# A minibinder for a Bacillota methylated-DNA--protein-cysteine methyltransferase

The binder covers a surface of methylated-DNA--protein-cysteine methyltransferase, a DNA repair protein, where a helix lies beside a loop rich in phenylalanine and leucine. Charged side chains border this nonpolar patch, including an arginine from another loop.

Target sequence: MGIEYYDFNTVLGKMIIFFSNRGLVYLNLLDGNEEDVVKFANGKYGQTRKIDGLNYDYHKQIIEYLDGRLKEFFLPLDLRGTDFQKKVWFELLKIPYGETRTYKEIAMNIGSPKAYRAVGGALNKNPILIVVPCHRVIGSNGHLVGFGGGLDLKERLLALERDN

Starting binder, 75 residues: MSVDELQIFYEMTLLKRYLKKGNAKGAKKVLKQLEKDSGVNKKEIKKDLKKYKKNIKKIKDPEIQKLVKKLEKKA

Folding the sequences together gives this model.
Amino acid sequence: MGIEYYDFNTVLGKMIIFFSNRGLVYLNLLDGNEEDVVKFANGKYGQTRKIDGLNYDYHKQIIEYLDGRLKEFFLPLDLRGTDFQKKVWFELLKIPYGETRTYKEIAMNIGSPKAYRAVGGALNKNPILIVVPCHRVIGSNGHLVGFGGGLDLKERLLALERDN
Amino acid sequence: MSVDELQIFYEMTLLKRYLKKGNAKGAKKVLKQLEKDSGVNKKEIKKDLKKYKKNIKKIKDPEIQKLVKKLEKKA
């Protein structure tokens, strides 16, 4: 079974989700041309197929999280990237709802204490927005780096988690 | 930890969540994935499965019991 995808609506706007038989591969805002996102995904993950989301529940947890009603995801993941990227993303998955860590803390926890700039790069390459919680990583001085969803979204997600 | 160990750690975390909720379908999917991935740290997998024995028994799913026994014996 190859990678399948569908889009769905949220309070953040339309989102697109890709998954394999193992779990989620990619989740992001669908800003603009779906065809360009699909072309990029096909090049990166192999040929993908659009499906009807009615038979799947992946997006329902994303909606519940955005409504402030879900604090832990129950979603299998299929993380694809370099070993360094995966070490970073798995470390992010340990950060509890409502907590934050610094780039230096992440670098230290993965055994590469001087690699905090490279950690920022891995956060920017996060394939699974929200579920892999790159928004929970902040700079020592509050500086926001390496977040592909933009600073407004990062601040919105942090506020959501703080208020619930 | 290696990437493989981190993957298994996440899968165990997910399994614990499914077992606490009594979600047989989710638990079964994760157990099958763990069996495929379980070349590493089988001792820790066995320890965690022991801790959730009551939850596993309560689900009363024969395939879950079989998968758990497979994982326990591989340790």

All structures and binding outcomes here come from predictions of the interface, and none has been checked by experiment.

The binder's first helix supplies most of the starting interface. It runs from the target helix bearing D83, K86, K87, F90 and L93 to the target loop spanning E72 to L77. Binder E11, Q33 and D37 gather around target R22. Each design is made from the best design so far and compared with it.

## The first helix and the nonpolar patch

With L14F, computed binding goes down. Binder L14 sits in the first helix against target F74, L75 and P76, whereas the phenylalanine design has no reliable placement on the target. Both side chains are hydrophobic, so the larger, stiffer ring probably fits this loop less well.

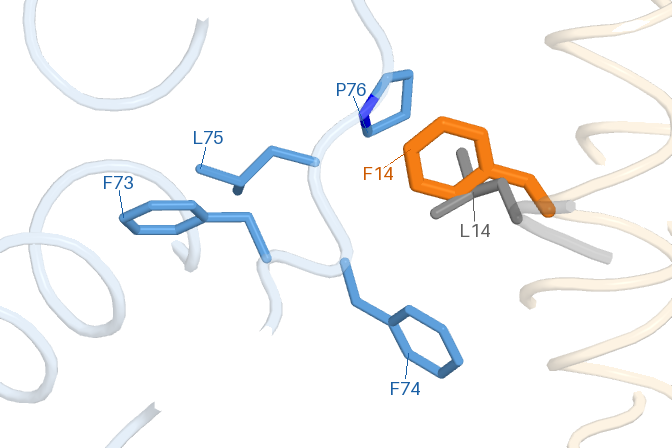
L14F beside target F73, F74, L75 and P76, with the old side chain in gray, the new one in orange and target residues in blue. The close-ups each come from a single predicted structure, whose polar contacts are dashed; the text follows the consensus of the predictions, so the two can differ.

The next design combines Q7D in the first helix with Q33Y in the second, and computed binding drops. Binder Q7 originally lies against target F90, and Q33 against target R22; after the edits, the docking is uncertain. A charge beside an aromatic ring or added bulk beside the arginine could be responsible, but the pair does not separate them.

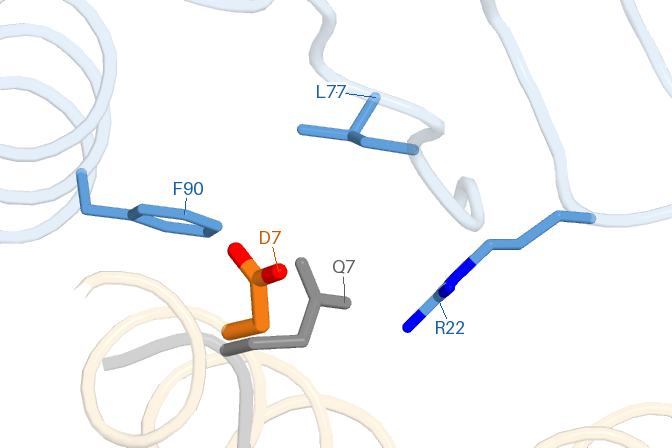
Q7D laid onto the earlier design's pose, with target R22, L77 and F90.

V3P leaves computed binding about the same. Near the start of the first helix, valine touches target D83, K86 and K87, and proline keeps D83 and K86. Binder Q7 also gains contact with target R22 and a hydrogen bond to the backbone of target L77. Proline is often tolerated in a helix's first turn, which may explain the even result. V3 stays.

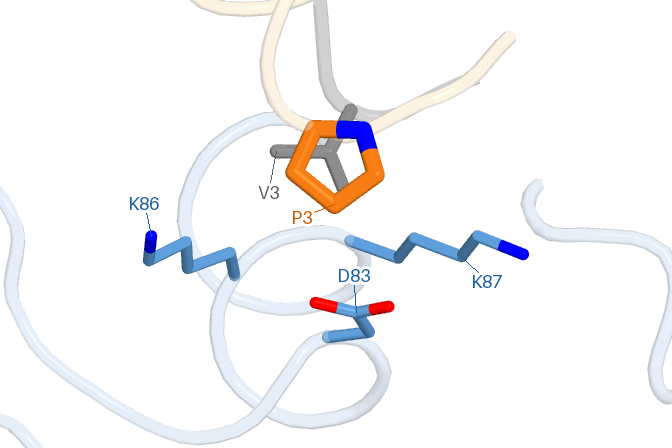
V3P beside target D83, K86 and K87.

Computed binding falls with Y10R. Binder Y10 nestles against target L77, F90 and L93 and hydrogen-bonds to the backbone of target L75. The arginine design cannot be placed with confidence. Although arginine can donate hydrogen bonds, its charged, flexible side chain is probably a poor substitute for a ring among these nonpolar residues.

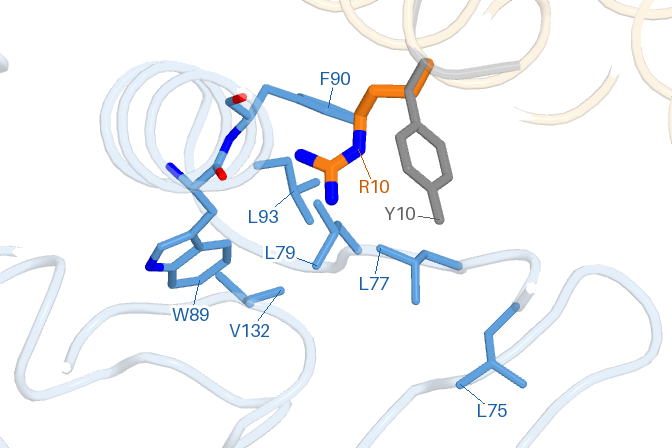
Y10R overlaid on the earlier design's pose, among target residues including L75, L77, F90 and L93.

L14E lowers computed binding. Leucine's fit against target F74, L75 and P76 gives way to a complex with no dependable arrangement. A likely cost is that glutamate would have to shed water to lie on a nonpolar surface that offers its charge little in return.

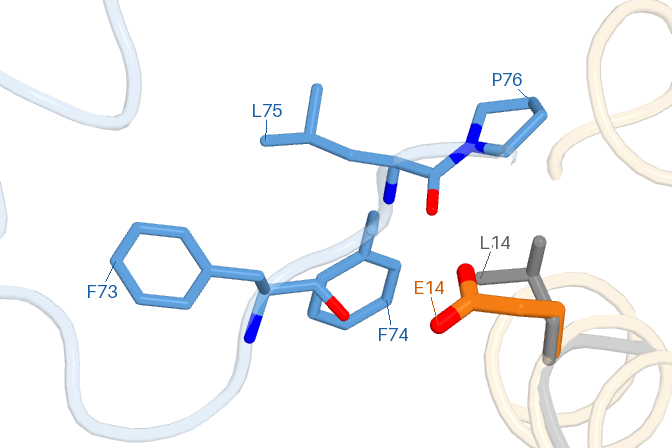
L14E placed on the earlier design's pose, next to target F73, F74, L75 and P76.

In the L6I design, computed binding goes down. Binder L6 rests on K87 and F90 of the target helix, and with isoleucine the binder's position becomes uncertain. Size and hydrophobicity hardly change, which points to shape: isoleucine branches closer to the backbone and may not reach the same surface.

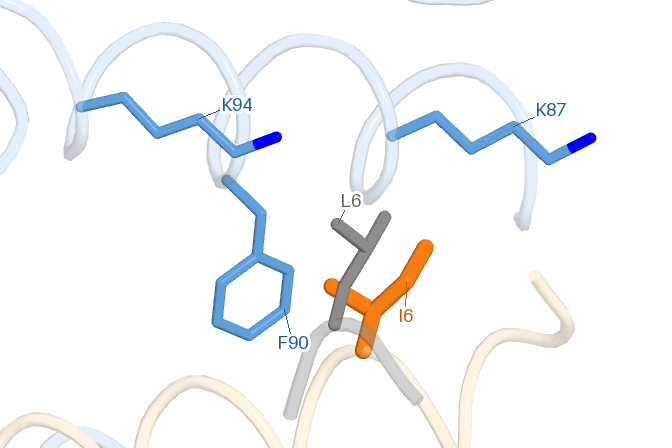
L6I with target K87, F90 and K94.

E11M brings computed binding down. Binder E11 forms a salt bridge from the first helix to target R22, while the methionine design yields no trustworthy pose. Methionine has comparable reach but no charge, suggesting that pairing with the arginine matters more than filling the space.

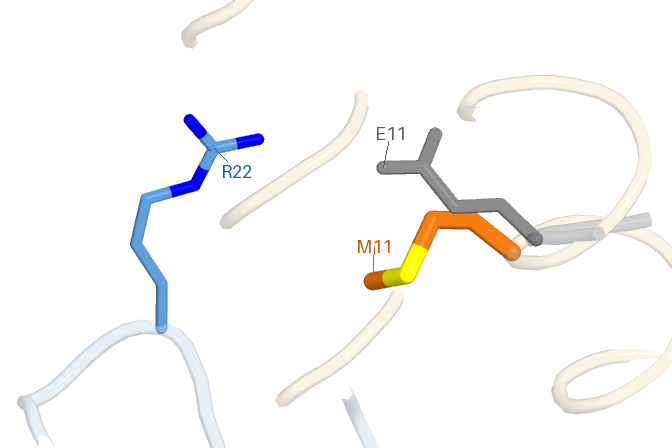
E11M next to target R22.

With L14Q, computed binding decreases. The model no longer settles on a clear placement, where leucine had lain against target F74, L75 and P76. Glutamine is neutral, so charge alone cannot explain the losses at this position. Taken with phenylalanine and glutamate, it suggests a need for both nonpolar character and leucine's shape.

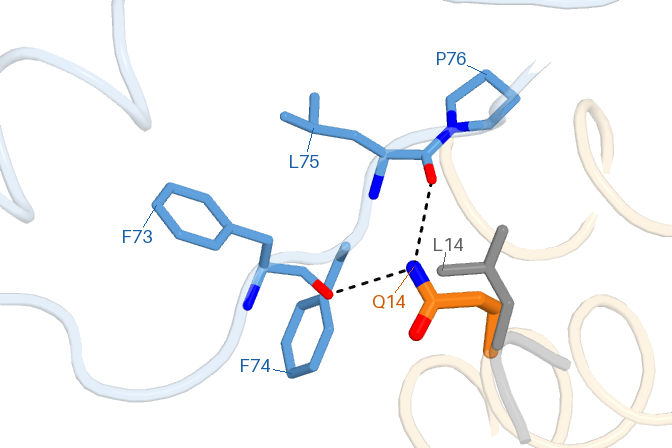
L14Q alongside target F73, F74, L75 and P76.

Computed binding goes down for Y10L, and the resulting pose is uncertain. Leucine remains hydrophobic, but it cannot make tyrosine's hydrogen bond to the target L75 backbone and offers less surface to target L77, F90 and L93. Hydrophobicity alone appears insufficient. The starting sequence remains the best design so far.

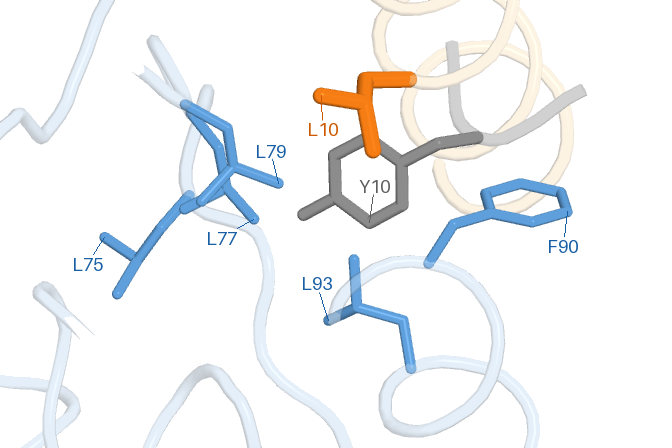
Y10L among target L75, L77, L79, F90 and L93.

## Target R22 and the adjoining patch

Q33N sends computed binding up sharply. In the second helix, glutamine only leans on target R22, whereas asparagine keeps that contact and adds a hydrogen bond to the R22 backbone. The shorter side chain seems to put its amide at a more suitable distance. Elsewhere, binder R17 loses its close packing with target E72. This becomes the best design so far, and N33 is carried forward.

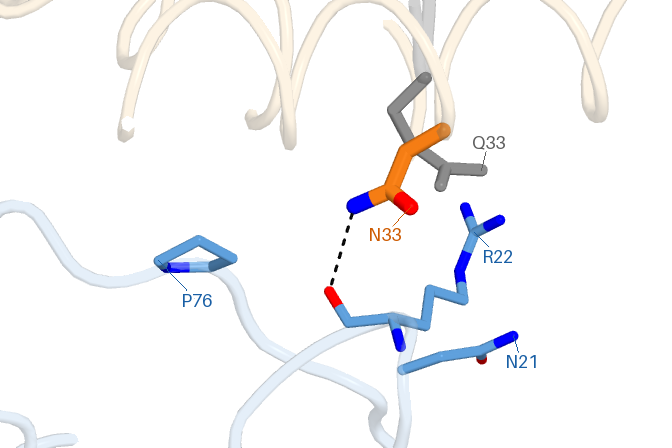
Q33N beside target N21, R22 and P76.

When N33Y and K36Y are made together, computed binding falls steeply. Binder N33 had hydrogen-bonded to the target R22 backbone, while K36 only grazed target N21 and R22. The edited binder has no reliable pose. Removing the amide and crowding the loop with rings are both plausible causes, and neither edit can be singled out.

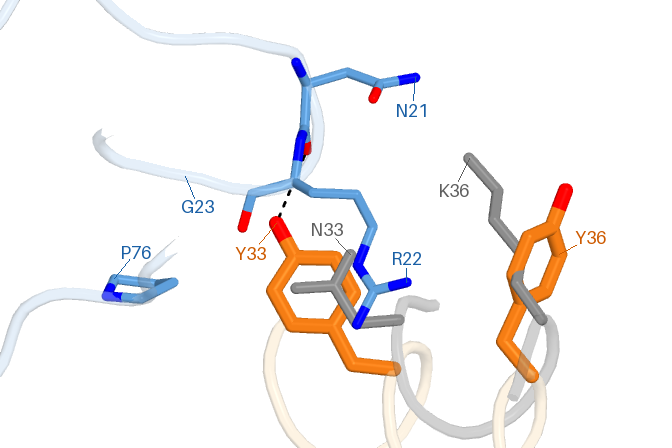
N33Y and K36Y with target N21, R22, G23 and P76.

Pairing N33Q with E44T takes computed binding down. The restored glutamine still touches target R22 but lacks the backbone hydrogen bond, and binder R17 again packs against target E72. Binder position 44, in the third helix, makes no lasting target contact with either side chain. Since Q33N has been tested alone, its reversal is the likelier cause.

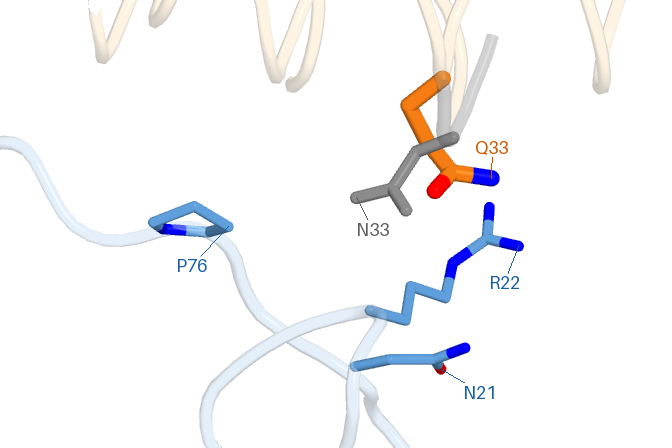
N33Q next to target N21, R22 and P76.

L14D produces a large drop in computed binding. Leucine's contacts with target F74, L75 and P76 are replaced by an uncertain docking. Aspartate is short as well as charged, so it probably covers this nonpolar stretch poorly, in keeping with the other edits at binder position 14.

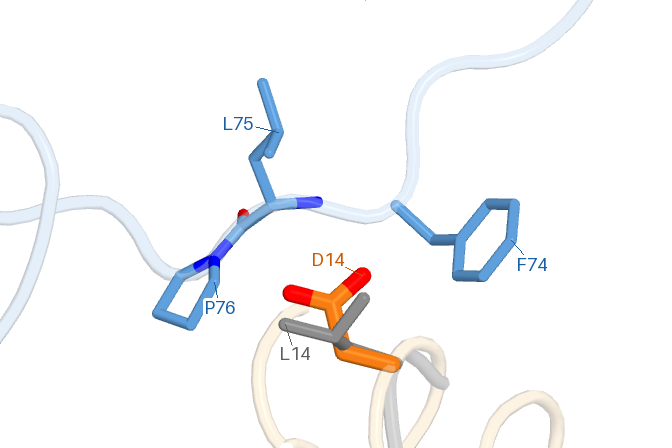
L14D laid onto the earlier design's pose, with target F74, L75 and P76.

With Y10A and E11L together, computed binding goes far down, and no convincing pose emerges. Alanine removes the ring that meets target L77, F90 and L93, along with the hydrogen bond to the target L75 backbone. Leucine removes the charge that pairs with target R22. Earlier designs show both positions to be sensitive, but their shares of this loss are unknown.

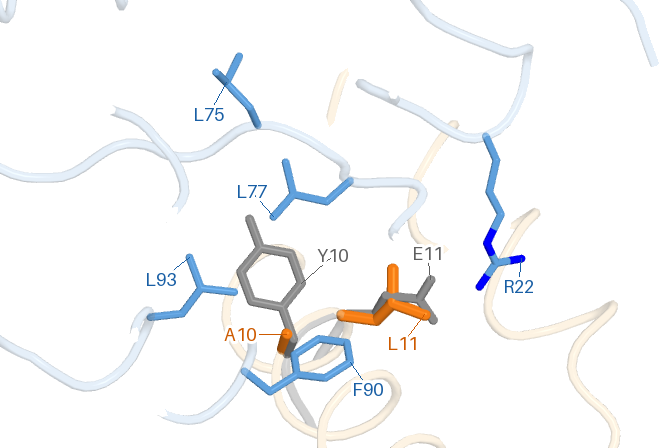
Y10A and E11L overlaid on the earlier design's pose, with target R22, L75, L77, F90 and L93.

The combination of K25Y and N33T lowers computed binding greatly. Threonine touches target R22 without asparagine's hydrogen bond to its backbone, and binder position 25, also in the second helix, has no persistent target contact before or after. Binder Q7 gains contact with R22 and binder K29 hydrogen-bonds to target Y58, but these do not compensate. The missing backbone bond is a plausible cause, though K25Y may contribute.

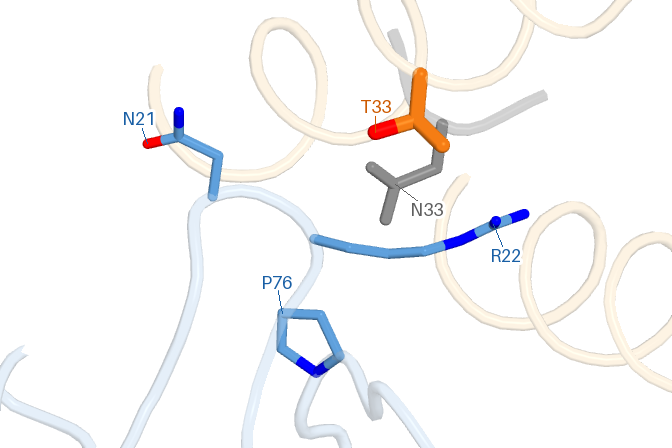
N33T alongside target N21, R22 and P76.

## The charged borders at target E72 and R22

For T13Y with K36E, computed binding goes up. In the first helix, T13 had no consistent target contact, and the longer tyrosine reaches a hydrogen bond with target E72. In the second, K36 only brushed target N21 and R22, and glutamate forms a salt bridge with R22, replacing a like charge with an opposite one. Either edit or both could account for the gain. Both are carried into the new best design so far.

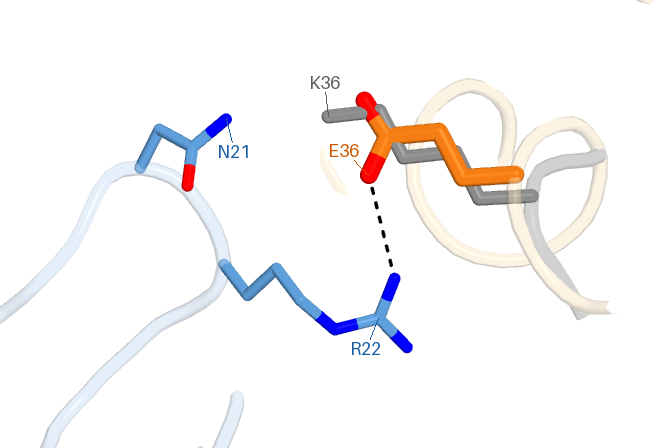
K36E beside target N21 and R22.

R17G raises computed binding. Binder R17, in the first helix, had a salt bridge with target E72 and lay against target F74, while glycine scarcely reaches F74. Binder Y13, one turn away, now packs against both E72 and F74. Removing the arginine may give the ring room to settle there, outweighing the lost salt bridge and glycine's usual cost to a helix. The edit is kept.

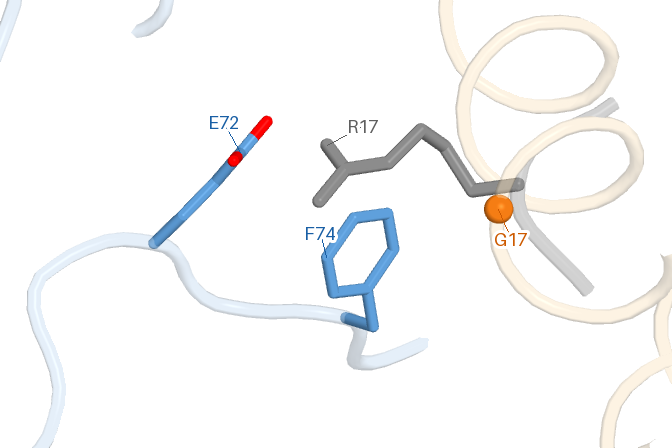
R17G with target E72 and F74.

## The whole interface

The best design overall carries T13Y, R17G, Q33N and K36E. Its computed binding is far above that of the start, and its interface is predicted with confidence.

Final binder sequence: MSVDELQIFYEMYLLKGYLKKGNAKGAKKVLKNLEEDSGVNKKEIKKDLKKYKKNIKKIKDPEIQKLVKKLEKKA

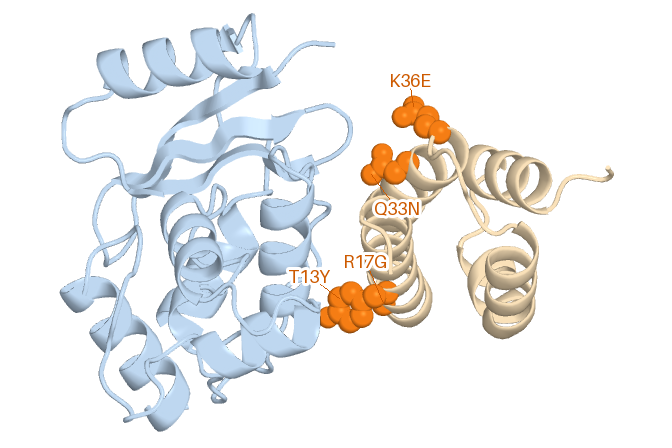
The whole final complex, with the target in pale blue, the binder in pale orange and side chains that differ from the start as orange spheres.

The predictions favor a helix with closely fitted side chains over the nonpolar patch. That means leucine at binder position 6 against target K87 and F90, and leucine at 14 against target F74 to P76. Between them, tyrosine at 10 offers a ring to target L77, F90 and L93 and a hydrogen bond to the L75 backbone. Binder Y18 and K21 also cover target F74 but are untested, and position 3 accepts valine or proline.

Around target R22, the predictions favor asparagine at binder position 33 to reach the backbone, with acidic side chains nearby. E11 has support from a single edit, E36 only from a paired edit, and D37 only from its modelled salt bridge. At target E72 and F74, they favor binder Y13 with glycine at 17, an edit tested only with that tyrosine present.

The changes to avoid, by these predictions, are polar, charged or bulkier side chains at binder position 14, isoleucine at 6, loss of the tyrosine at 10, loss of the negative charge at 11, and replacements at 33 that give up the hydrogen bond to the target backbone.